# A helical minibinder against a DUF4258 protein

The target is a DUF4258 domain-containing protein from Gammaproteobacteria. Its site consists of several β-strands and adjoining loops, and the binder is a 65-residue helical miniprotein.

Target sequence: MKVRKTKKWLAENDHLIHATMQKVASHVQREEGEWVLNTITLEGQDIPFKYKRRRRYKSLNGARVDIVYYPDKEVIARMTFEYMKVVKIALS

Starting binder: EPFSGLTEEDLKRIFDYARIAPEQFKKLVANLSKEELKEVYEYFKEQEAPKIEEWLKIIEKAIAQ

Predicted complex (target, then binder):
Amino acid sequence: MKVRKTKKWLAENDHLIHATMQKVASHVQREEGEWVLNTITLEGQDIPFKYKRRRRYKSLNGARVDIVYYPDKEVIARMTFEYMKVVKIALS
Amino acid sequence: EPFSGLTEEDLKRIFDYARIAPEQFKKLVANLSKEELKEVYEYFKEQEAPKIEEWLKIIEKAIAQ
């Protein structure tokens, strides 16, 4: 049986990064309008991972998570910075 | 203040980065104007964090350059 991967399928998989059993090194939750902005780092990485929730949840600091994300950009003080936009996050 | 200097949200995100992503914080600081760095310094002085003095020194060094 032949398995063919379309150009679109390959591009979509190149976008999404799946990591399992990642230990959360730090977690900050901060209200931003009607949302709660969540920013985390994973142990061994310095880049922030960000997602929004409708309310505050228990801190993930020190927990292990499975996470799906892709690189994105934000503007802070007129400068563009890279961060990881979280599509899905759950306790492992 | 270069006026329109940093927004309140900018200041909060810079502080988030100091706490969470120190290499990104250093990049932010290296690219801010002296006027903006003074705004960050004053904002940070009002915050409570274990490493606040370390971060203030980083900001002061950038202002001095």
């Amino acid at each position: 049986m032949k398995v063919r991967k379309t150009k679109k399928w390959l591009a979509e998989n190149d976008h999404l990064i799946h990591a399992t059993m990642q230990k959360v090194a730090s977690h900050v939750q901060r209200e931003e309008g009607e949302w709660v902005l969540n920013t985390i780092t994973l142990e061994g990485q310095d880049i922030p991972f960000k997602y929004k929730r409708r309310r505050r949840y228990k801190s993930l600091n020190g927990a292990r998570v499975d996470i799906v994300y892709y690189p994105d950009k934000e503007v802070i003080a007129r400068m563009t910075f890279e961060y990881m936009k979280v599509v899905k996050i759950a306790l492992s | 203040e270069p006026f329109s200097g940093l927004t309140e949200e900018d200041l909060k995100r810079i502080f988030d980065y100091a706490r969470i992503a120190p290499e990104q914080f250093k990049k932010l600081v290296a690219n801010l104007s002296k006027e903006e760095l003074k705004e960050v310094y004053e904002y940070f002085k009002e915050q409570e964090a274990p490493k606040i003095e370390e971060w203030l020194k980083i900001i002061e060094k950038a202002i001095a350059q």

On the target, Val28, Thr39 and Thr41 form a strand surface near the charged Arg30 and Glu32. Another segment presents Glu74, the hydrophobic Ile76, Met79 and Phe81, and a loop bearing Ala77 and Arg78.

All structures and binding effects here are a model's predictions, presumably sensible but not measured. Each design makes substitutions in the incumbent, the best binder so far, and is compared with it.

## Helix 1 and the connecting loops

Design 1 makes Arg13Lys in helix 1. The arginine rests on target Ile76 and forms salt bridges with Glu32 and Glu74, but also lies near the target's positive Arg30 and Lys50. Introduced into the starting binder, the substitution produces a predicted gain in binding and is kept. Lysine retains the Glu74 bridge and Ile76 packing while giving up Glu32. It avoids both like charges, which probably outweighs the lost bridge.

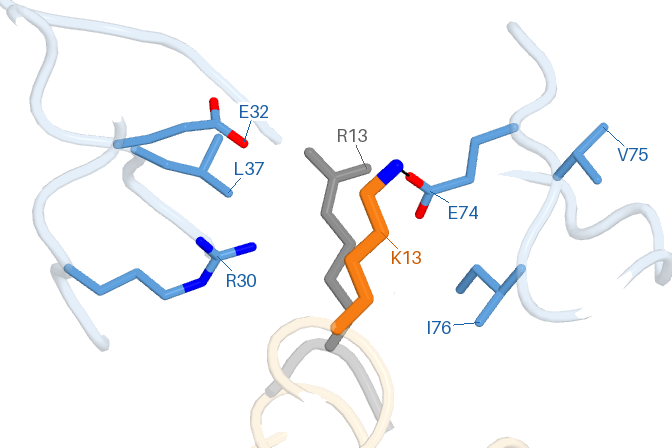
Arg13Lys, with the old side chain in gray, the new one in orange and target residues, including Arg30, Glu32, Glu74 and Ile76, in blue. In every panel, a dashed line is a polar contact in that particular model; only those that persist from model to model count as bonds in the text.

Design 2 changes two loop residues, Ala21Pro and Ser33Lys. The alanine grazes target Asp46, and the serine has no lasting partner. Introduce the pair and what you get is a computed decline in binding, so the incumbent stays. Neither new residue engages the target, and binder Arg19 now sits near target Arg30. Proline may constrain the turn after helix 1, but the contacts do not settle the cause.

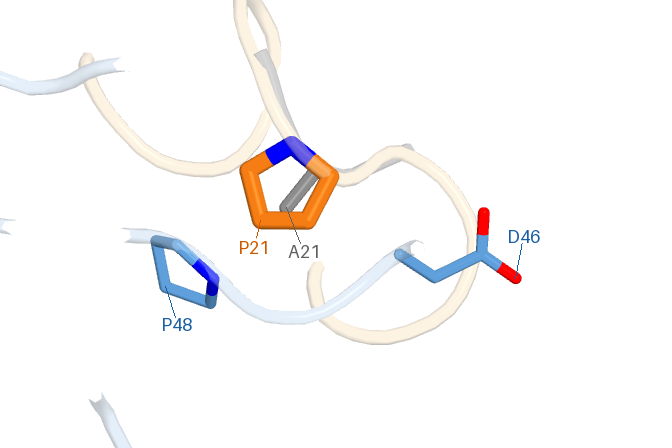
Ala21Pro beside target Asp46 and Pro48.

Design 3 combines Lys13His and Tyr17Ala in helix 1. Both old residues touch target Glu74 and Ile76, and the tyrosine also lies against Pro48. Versus the incumbent, this design is predicted to bind better, and both substitutions carry forward. Histidine keeps only the Ile76 packing, and alanine makes no stable contact. Elsewhere, binder Asp10 gains packing on target Ala77, binder Ile14 eases off target Ile76, and binder Arg19 approaches target Arg30. So much lost contact does not readily explain a gain, although removing the bulky ring may let the helix settle better.

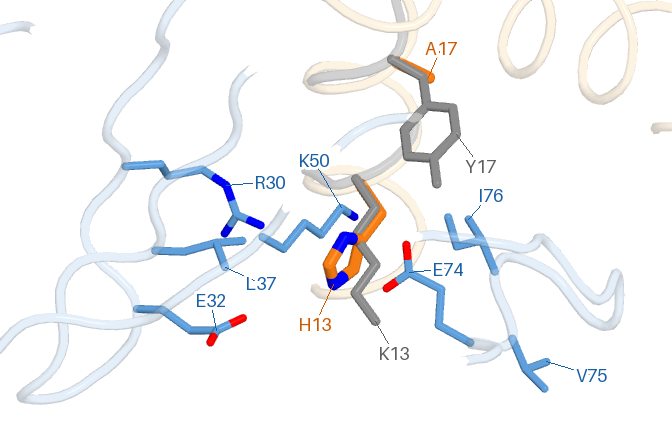
Lys13His and Tyr17Ala, with target residues including Arg30, Glu74 and Ile76.

## The hydrophobic patch and the strand surface

Design 4 makes Leu28Arg in helix 2 and Leu32Phe in the following loop. Binder Leu28 covers target Ile76, Met79 and Phe81, while binder Leu32 touches Met79. The computed binding call is a large loss, and the pair is discarded. The binder can no longer be placed reliably. Pressing a charge into a hydrophobic patch is a plausible cause, though the phenylalanine may contribute.

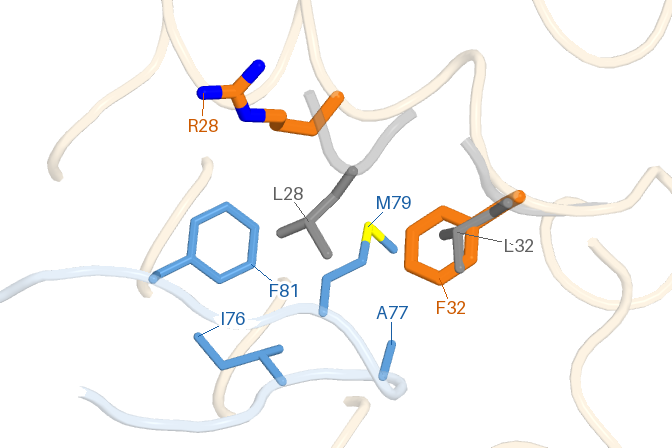
Leu28Arg and Leu32Phe laid onto the earlier pose, with target Ile76, Ala77, Met79 and Phe81.

Design 5 makes Lys12Ala and His13Lys in helix 1. Binder Lys12 lies against the similarly charged target Arg30, and the histidine rests on target Ile76. The pair is expected to improve binding, and this design becomes the incumbent. Alanine still touches Arg30 without the repulsion, and lysine at position 13 restores the bridge to target Glu74. Both changes make electrostatic sense, and neither can take sole credit.

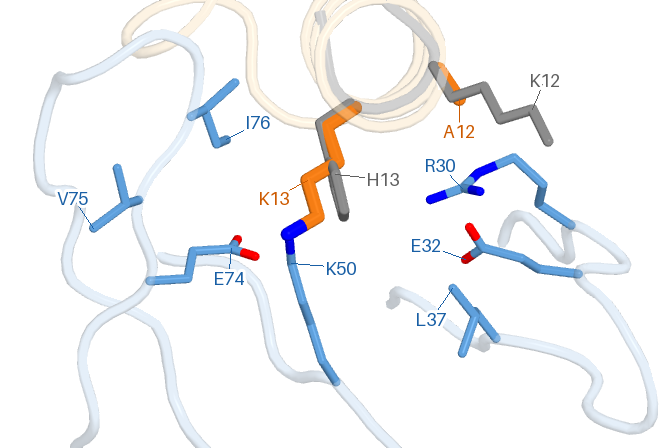
Lys12Ala and His13Lys, with target residues including Arg30, Glu74 and Ile76.

Design 6 enlarges two helix 1 residues through Ala12Leu and Ile20Phe. The alanine touches target Arg30, while the isoleucine spans two target strands, Ser26 to Val28 and Thr39 to Thr41. Introduced into the incumbent, the pair produces a large loss in predicted binding and is dropped. Leucine still meets Arg30, but phenylalanine reaches only Val28, Thr39 and Thr41. Binder Asp16 and Leu32 also lose their packing on target Arg30 and Met79, respectively. The added bulk may hold the helix away from the strands.

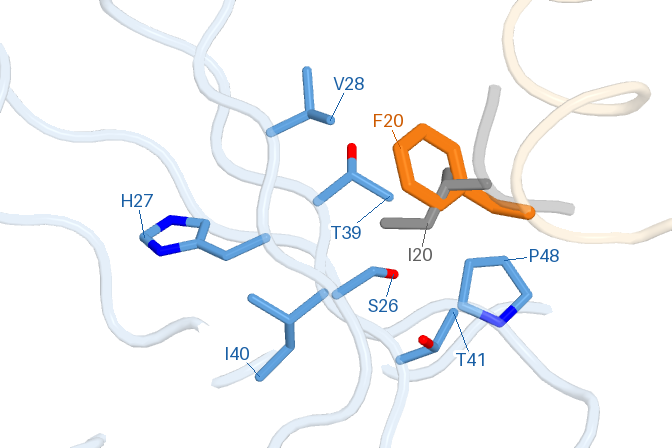
Ile20Phe over target Ser26 to Val28 and Thr39 to Thr41.

## Around the target's Ala77 loop

Design 7 pairs Gly5Gln in the binder's opening loop with Gln24Leu in helix 2. The glycine has no regular partner, whereas Gln24 lies on target Phe81 and hydrogen bonds to the backbone of target Glu82. Make both substitutions and the result is a modelled decline in binding, so neither is kept. The new glutamine packs against and hydrogen bonds to target Arg78. Leucine keeps Phe81 but cannot make the backbone bond, and packing elsewhere on target Ala77 and Met79 is reduced. These losses seem to outweigh the new bonds.

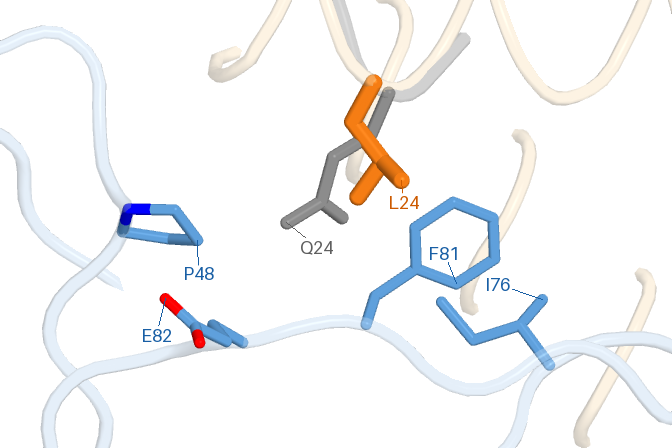
Gln24Leu with target Pro48, Ile76, Phe81 and Glu82.

Design 8 makes Asp10Glu in helix 1 together with Gln24Phe. The aspartate touches target Ala77 and hydrogen bonds to its backbone, while the glutamine engages target Phe81 and Glu82. Against the incumbent, this design is predicted to bind far worse and is set aside. No dependable arrangement of the complex emerges. Bonds to a backbone need precise reach, so lengthening one side chain and removing the other's polar group may disturb both attachments.

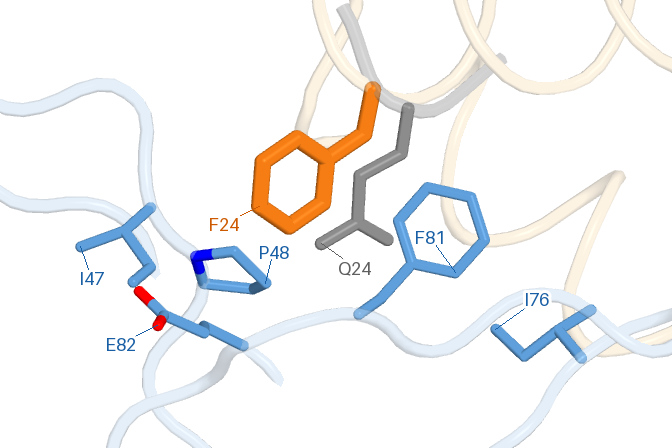
Gln24Phe with target residues including Pro48, Phe81 and Glu82.

Design 9 combines Leu6Phe in the opening loop with Asn31Leu in helix 2. The old residues touch target Ala77 and Met79, respectively. The predicted binding call is a large loss, and the incumbent stands. The binder's placement is too uncertain to read contacts from. Either new shape may fit poorly, even though both are hydrophobic and would face hydrophobic partners.

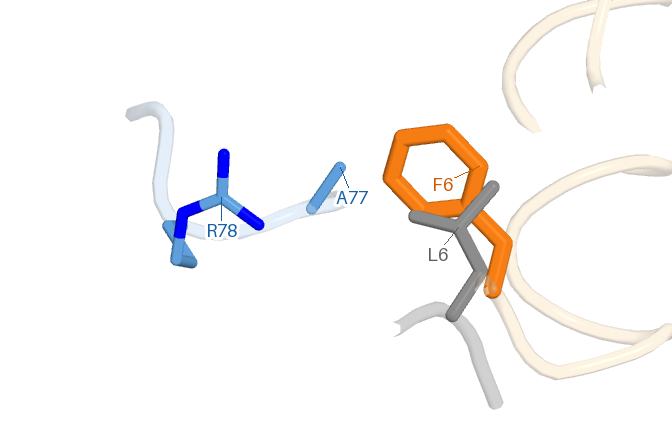
Leu6Phe beside target Ala77 and Arg78.

Design 10 makes Gly5Lys and Asp10Trp, replacing an unengaged glycine and the aspartate bonded to the backbone of target Ala77. The pair is expected to weaken binding greatly and is not retained. Again the complex has no well-defined geometry. Tryptophan probably cannot reproduce the aspartate's compact bond, and lysine may bring positive charge near target Arg78.

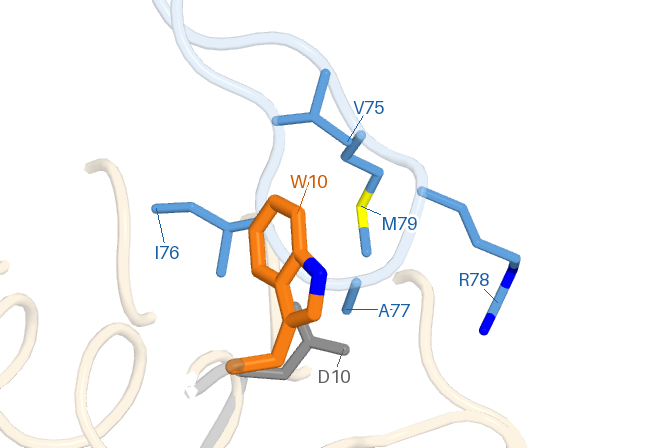
Asp10Trp laid onto the earlier pose, with target Val75 to Met79.

## The charged contacts

Design 11 makes Lys13Val alone. The lysine bridges to target Glu74 and lies along Ile76. Placed in the incumbent, valine produces a large computed loss in binding, so lysine stays. Valine preserves the Ile76 contact but not the bridge. A new bridge from binder Glu9 to target Arg30 does not compensate, nor does binder Arg19 parting from that arginine. Position 13 appears to benefit from a long side chain that carries a charge to Glu74.

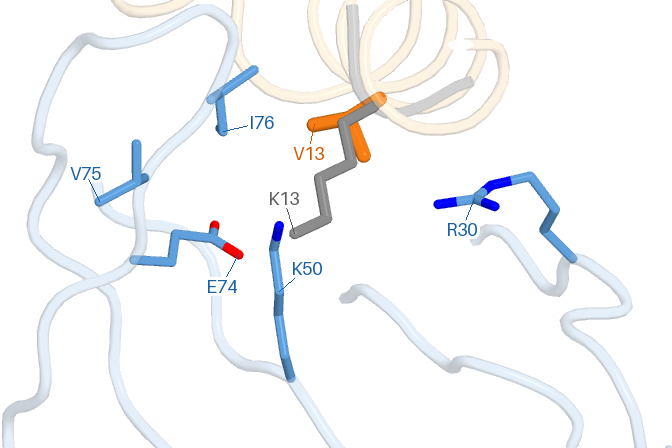
Lys13Val with target residues including Glu74 and Ile76.

Design 12 joins Leu32Phe to Glu36Asp in helix 3. The leucine touches target Met79, and the glutamate forms a salt bridge with target Arg78. Introduce these and you get a steep decline in predicted binding, so both are dropped. Phenylalanine reaches target Ala77 as well as Met79, but aspartate only brushes Arg78. The shorter acid probably cannot span the gap, although the larger ring may also carry a cost.

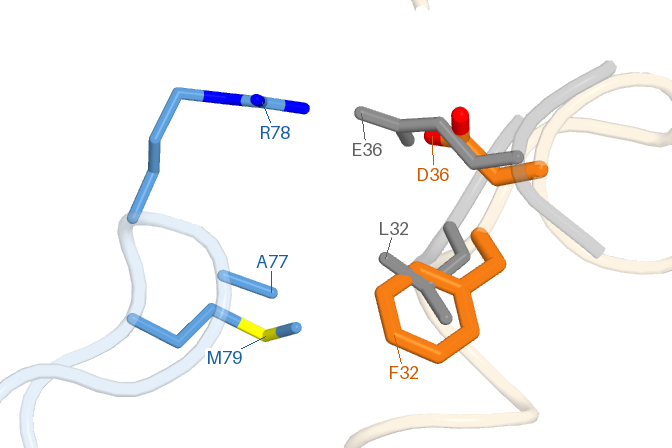
Leu32Phe and Glu36Asp with target Ala77, Arg78 and Met79.

Design 13 makes Asp16Ala and Ile20Val in helix 1. The aspartate bridges to target Arg30, and the isoleucine lies across the two target strands. Compared with the incumbent, the design is modelled as binding far worse and is rejected. Alanine loses hold of the target, while valine reaches only Val28 and Thr39. The missing bridge and the reduced packing could each be responsible.

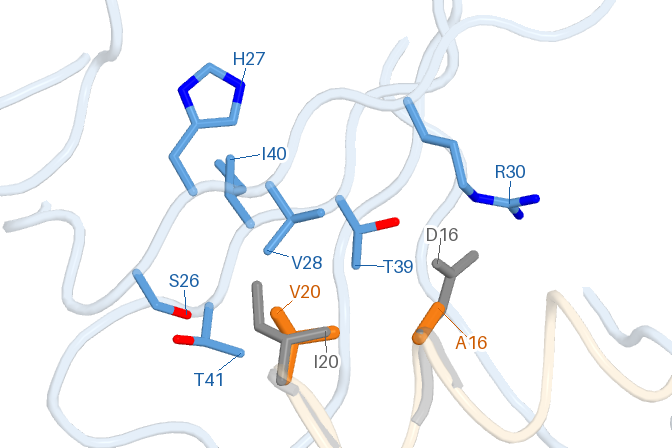
Asp16Ala and Ile20Val with target residues including Val28, Arg30, Thr39 and Thr41.

Design 14 makes Glu9Tyr in helix 1 and Glu36Tyr in helix 3. Binder Glu9 sits near the like-charged target Glu32, and binder Glu36 pairs with target Arg78. The modelled binding call is a loss, leaving the incumbent in place. Binder Tyr9 packs against Glu32, but Tyr36 finds no partner, and binder Leu28 and Leu32 come off target Met79. Any relief of repulsion seems too small to offset those losses.

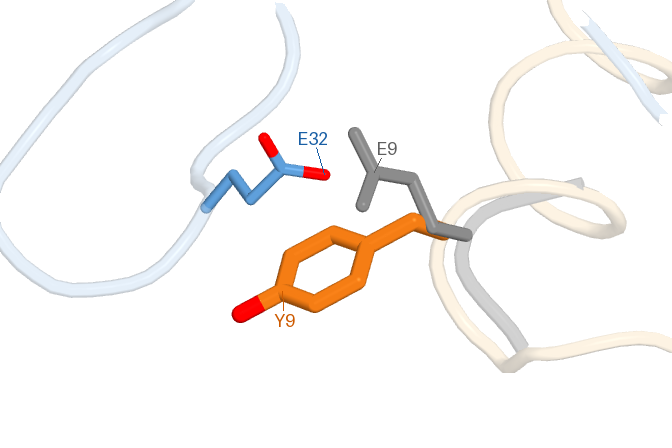
Glu9Tyr beside target Glu32.

## The side chains around target Ile76

Design 15 makes Ile14Phe in helix 1, where the isoleucine only skims target Ile76. The substitution is expected to weaken binding sharply and is not kept. Phenylalanine makes no persistent target contact, so the interface contacts do not explain the result. The ring may disturb the packing of the binder's own helices.

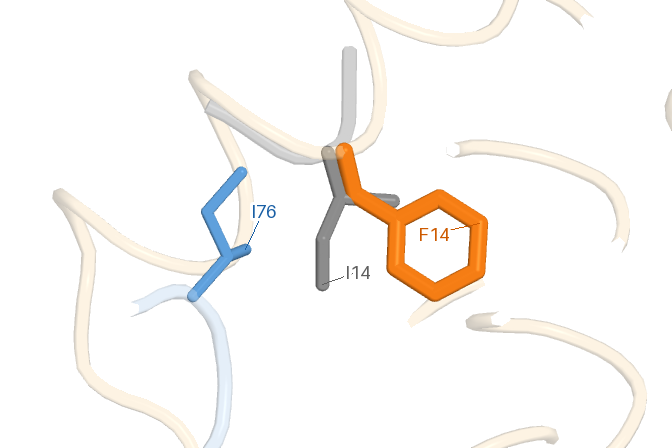
Ile14Phe near target Ile76.

Design 16 makes Leu28Tyr, changing the helix 2 residue that covers target Ile76, Met79 and Phe81. Introduced into the incumbent, it produces a large predicted loss in binding and is discarded. The binder has no trustworthy position on the target. Tyrosine's broad ring and polar hydroxyl probably suit this patch less well than a compact aliphatic side chain.

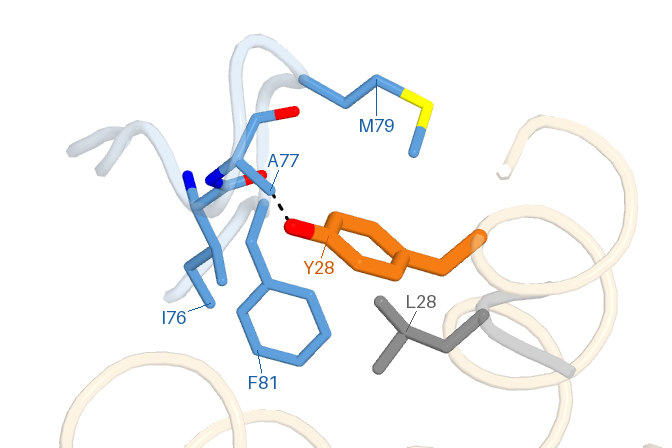
Leu28Tyr with target Ile76, Ala77, Met79 and Phe81.

Design 17 combines Ala12Glu with Ile14Phe. The alanine rests on target Arg30, and the isoleucine grazes target Ile76. Make the pair and what follows is a large computed decline in binding, so the incumbent remains. Glutamate adds a salt bridge to Arg30, while phenylalanine hardly meets Ile76. Since Ile14Phe alone fares far worse too, it could account for the result, and the value of the new bridge stays unknown.

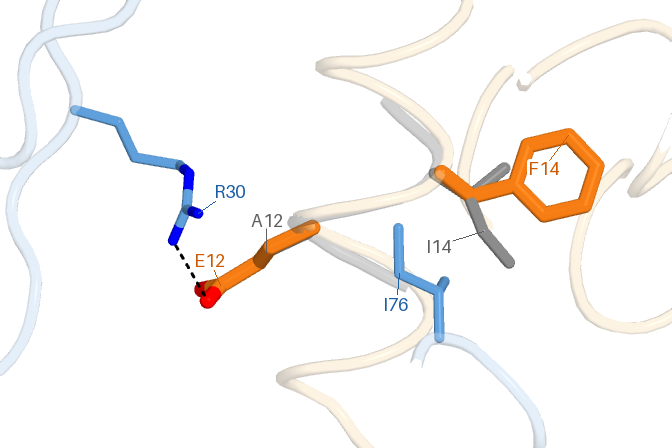
Ala12Glu and Ile14Phe with target Arg30 and Ile76.

Design 18 makes Arg19Val in helix 1 and Leu28Ser in helix 2. The arginine lies on target Val28 near Arg30, and the leucine covers the hydrophobic patch. Versus the incumbent, the design is predicted to bind far worse and is not adopted. Valine disengages, while serine touches target Met79 and hydrogen bonds to the backbone of Thr80. The binder shifts, bringing its Ile14 and Ala17 onto the patch and taking its Leu6 and Asp10 off target Ala77. It may be moving to fill the space the leucine leaves, though neither substitution is tested alone.

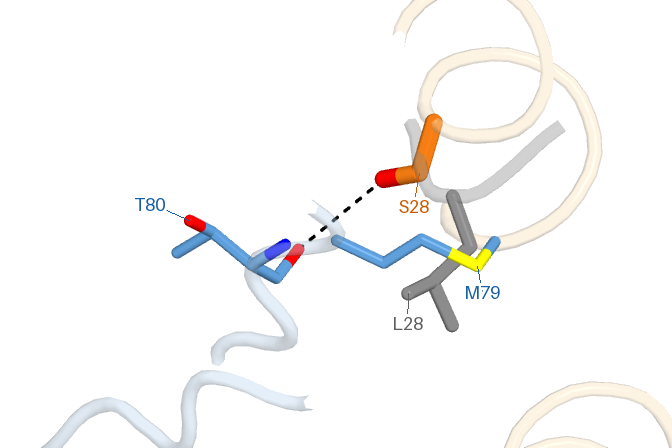
Leu28Ser with target Met79 and Thr80, the old binder laid onto the new pose.

## The whole interface

The best overall is design 5, which carries Lys12Ala, Arg13Lys and Tyr17Ala relative to the start. It is predicted to bind far better than the starting binder, and its interface is modelled with confidence.

Final binder: EPFSGLTEEDLAKIFDAARIAPEQFKKLVANLSKEELKEVYEYFKEQEAPKIEEWLKIIEKAIAQ

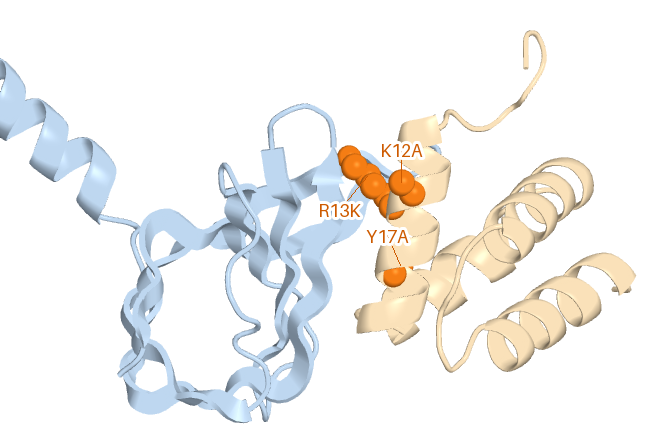
The final complex, with the target in pale blue, the binder in pale orange and the side chains that differ from the start as orange spheres.

The predictions favor a binder with two medium-sized aliphatic anchors: Ile20 across the target strands bearing Val28 and Thr39, and Leu28 on target Ile76, Met79 and Phe81. Binder Leu6 adds packing on target Ala77, as binder Asn31 and Leu32 do on target Met79.

Around these anchors, the predictions favor polar side chains of matching charge and reach. Binder Lys13, Asp16 and Glu36 pair with target Glu74, Arg30 and Arg78, respectively, while binder Asp10 and Gln24 bond to the target backbone at Ala77 and Glu82. Alanine serves at binder positions 12 and 17.

The clearest things to avoid, each tested alone, are valine at binder position 13, phenylalanine at 14 and tyrosine at 28. The paired substitutions are less decisive about individual positions, but they argue against adding aromatic bulk, resizing the anchors, or trading existing salt bridges and backbone hydrogen bonds for hydrophobic surface.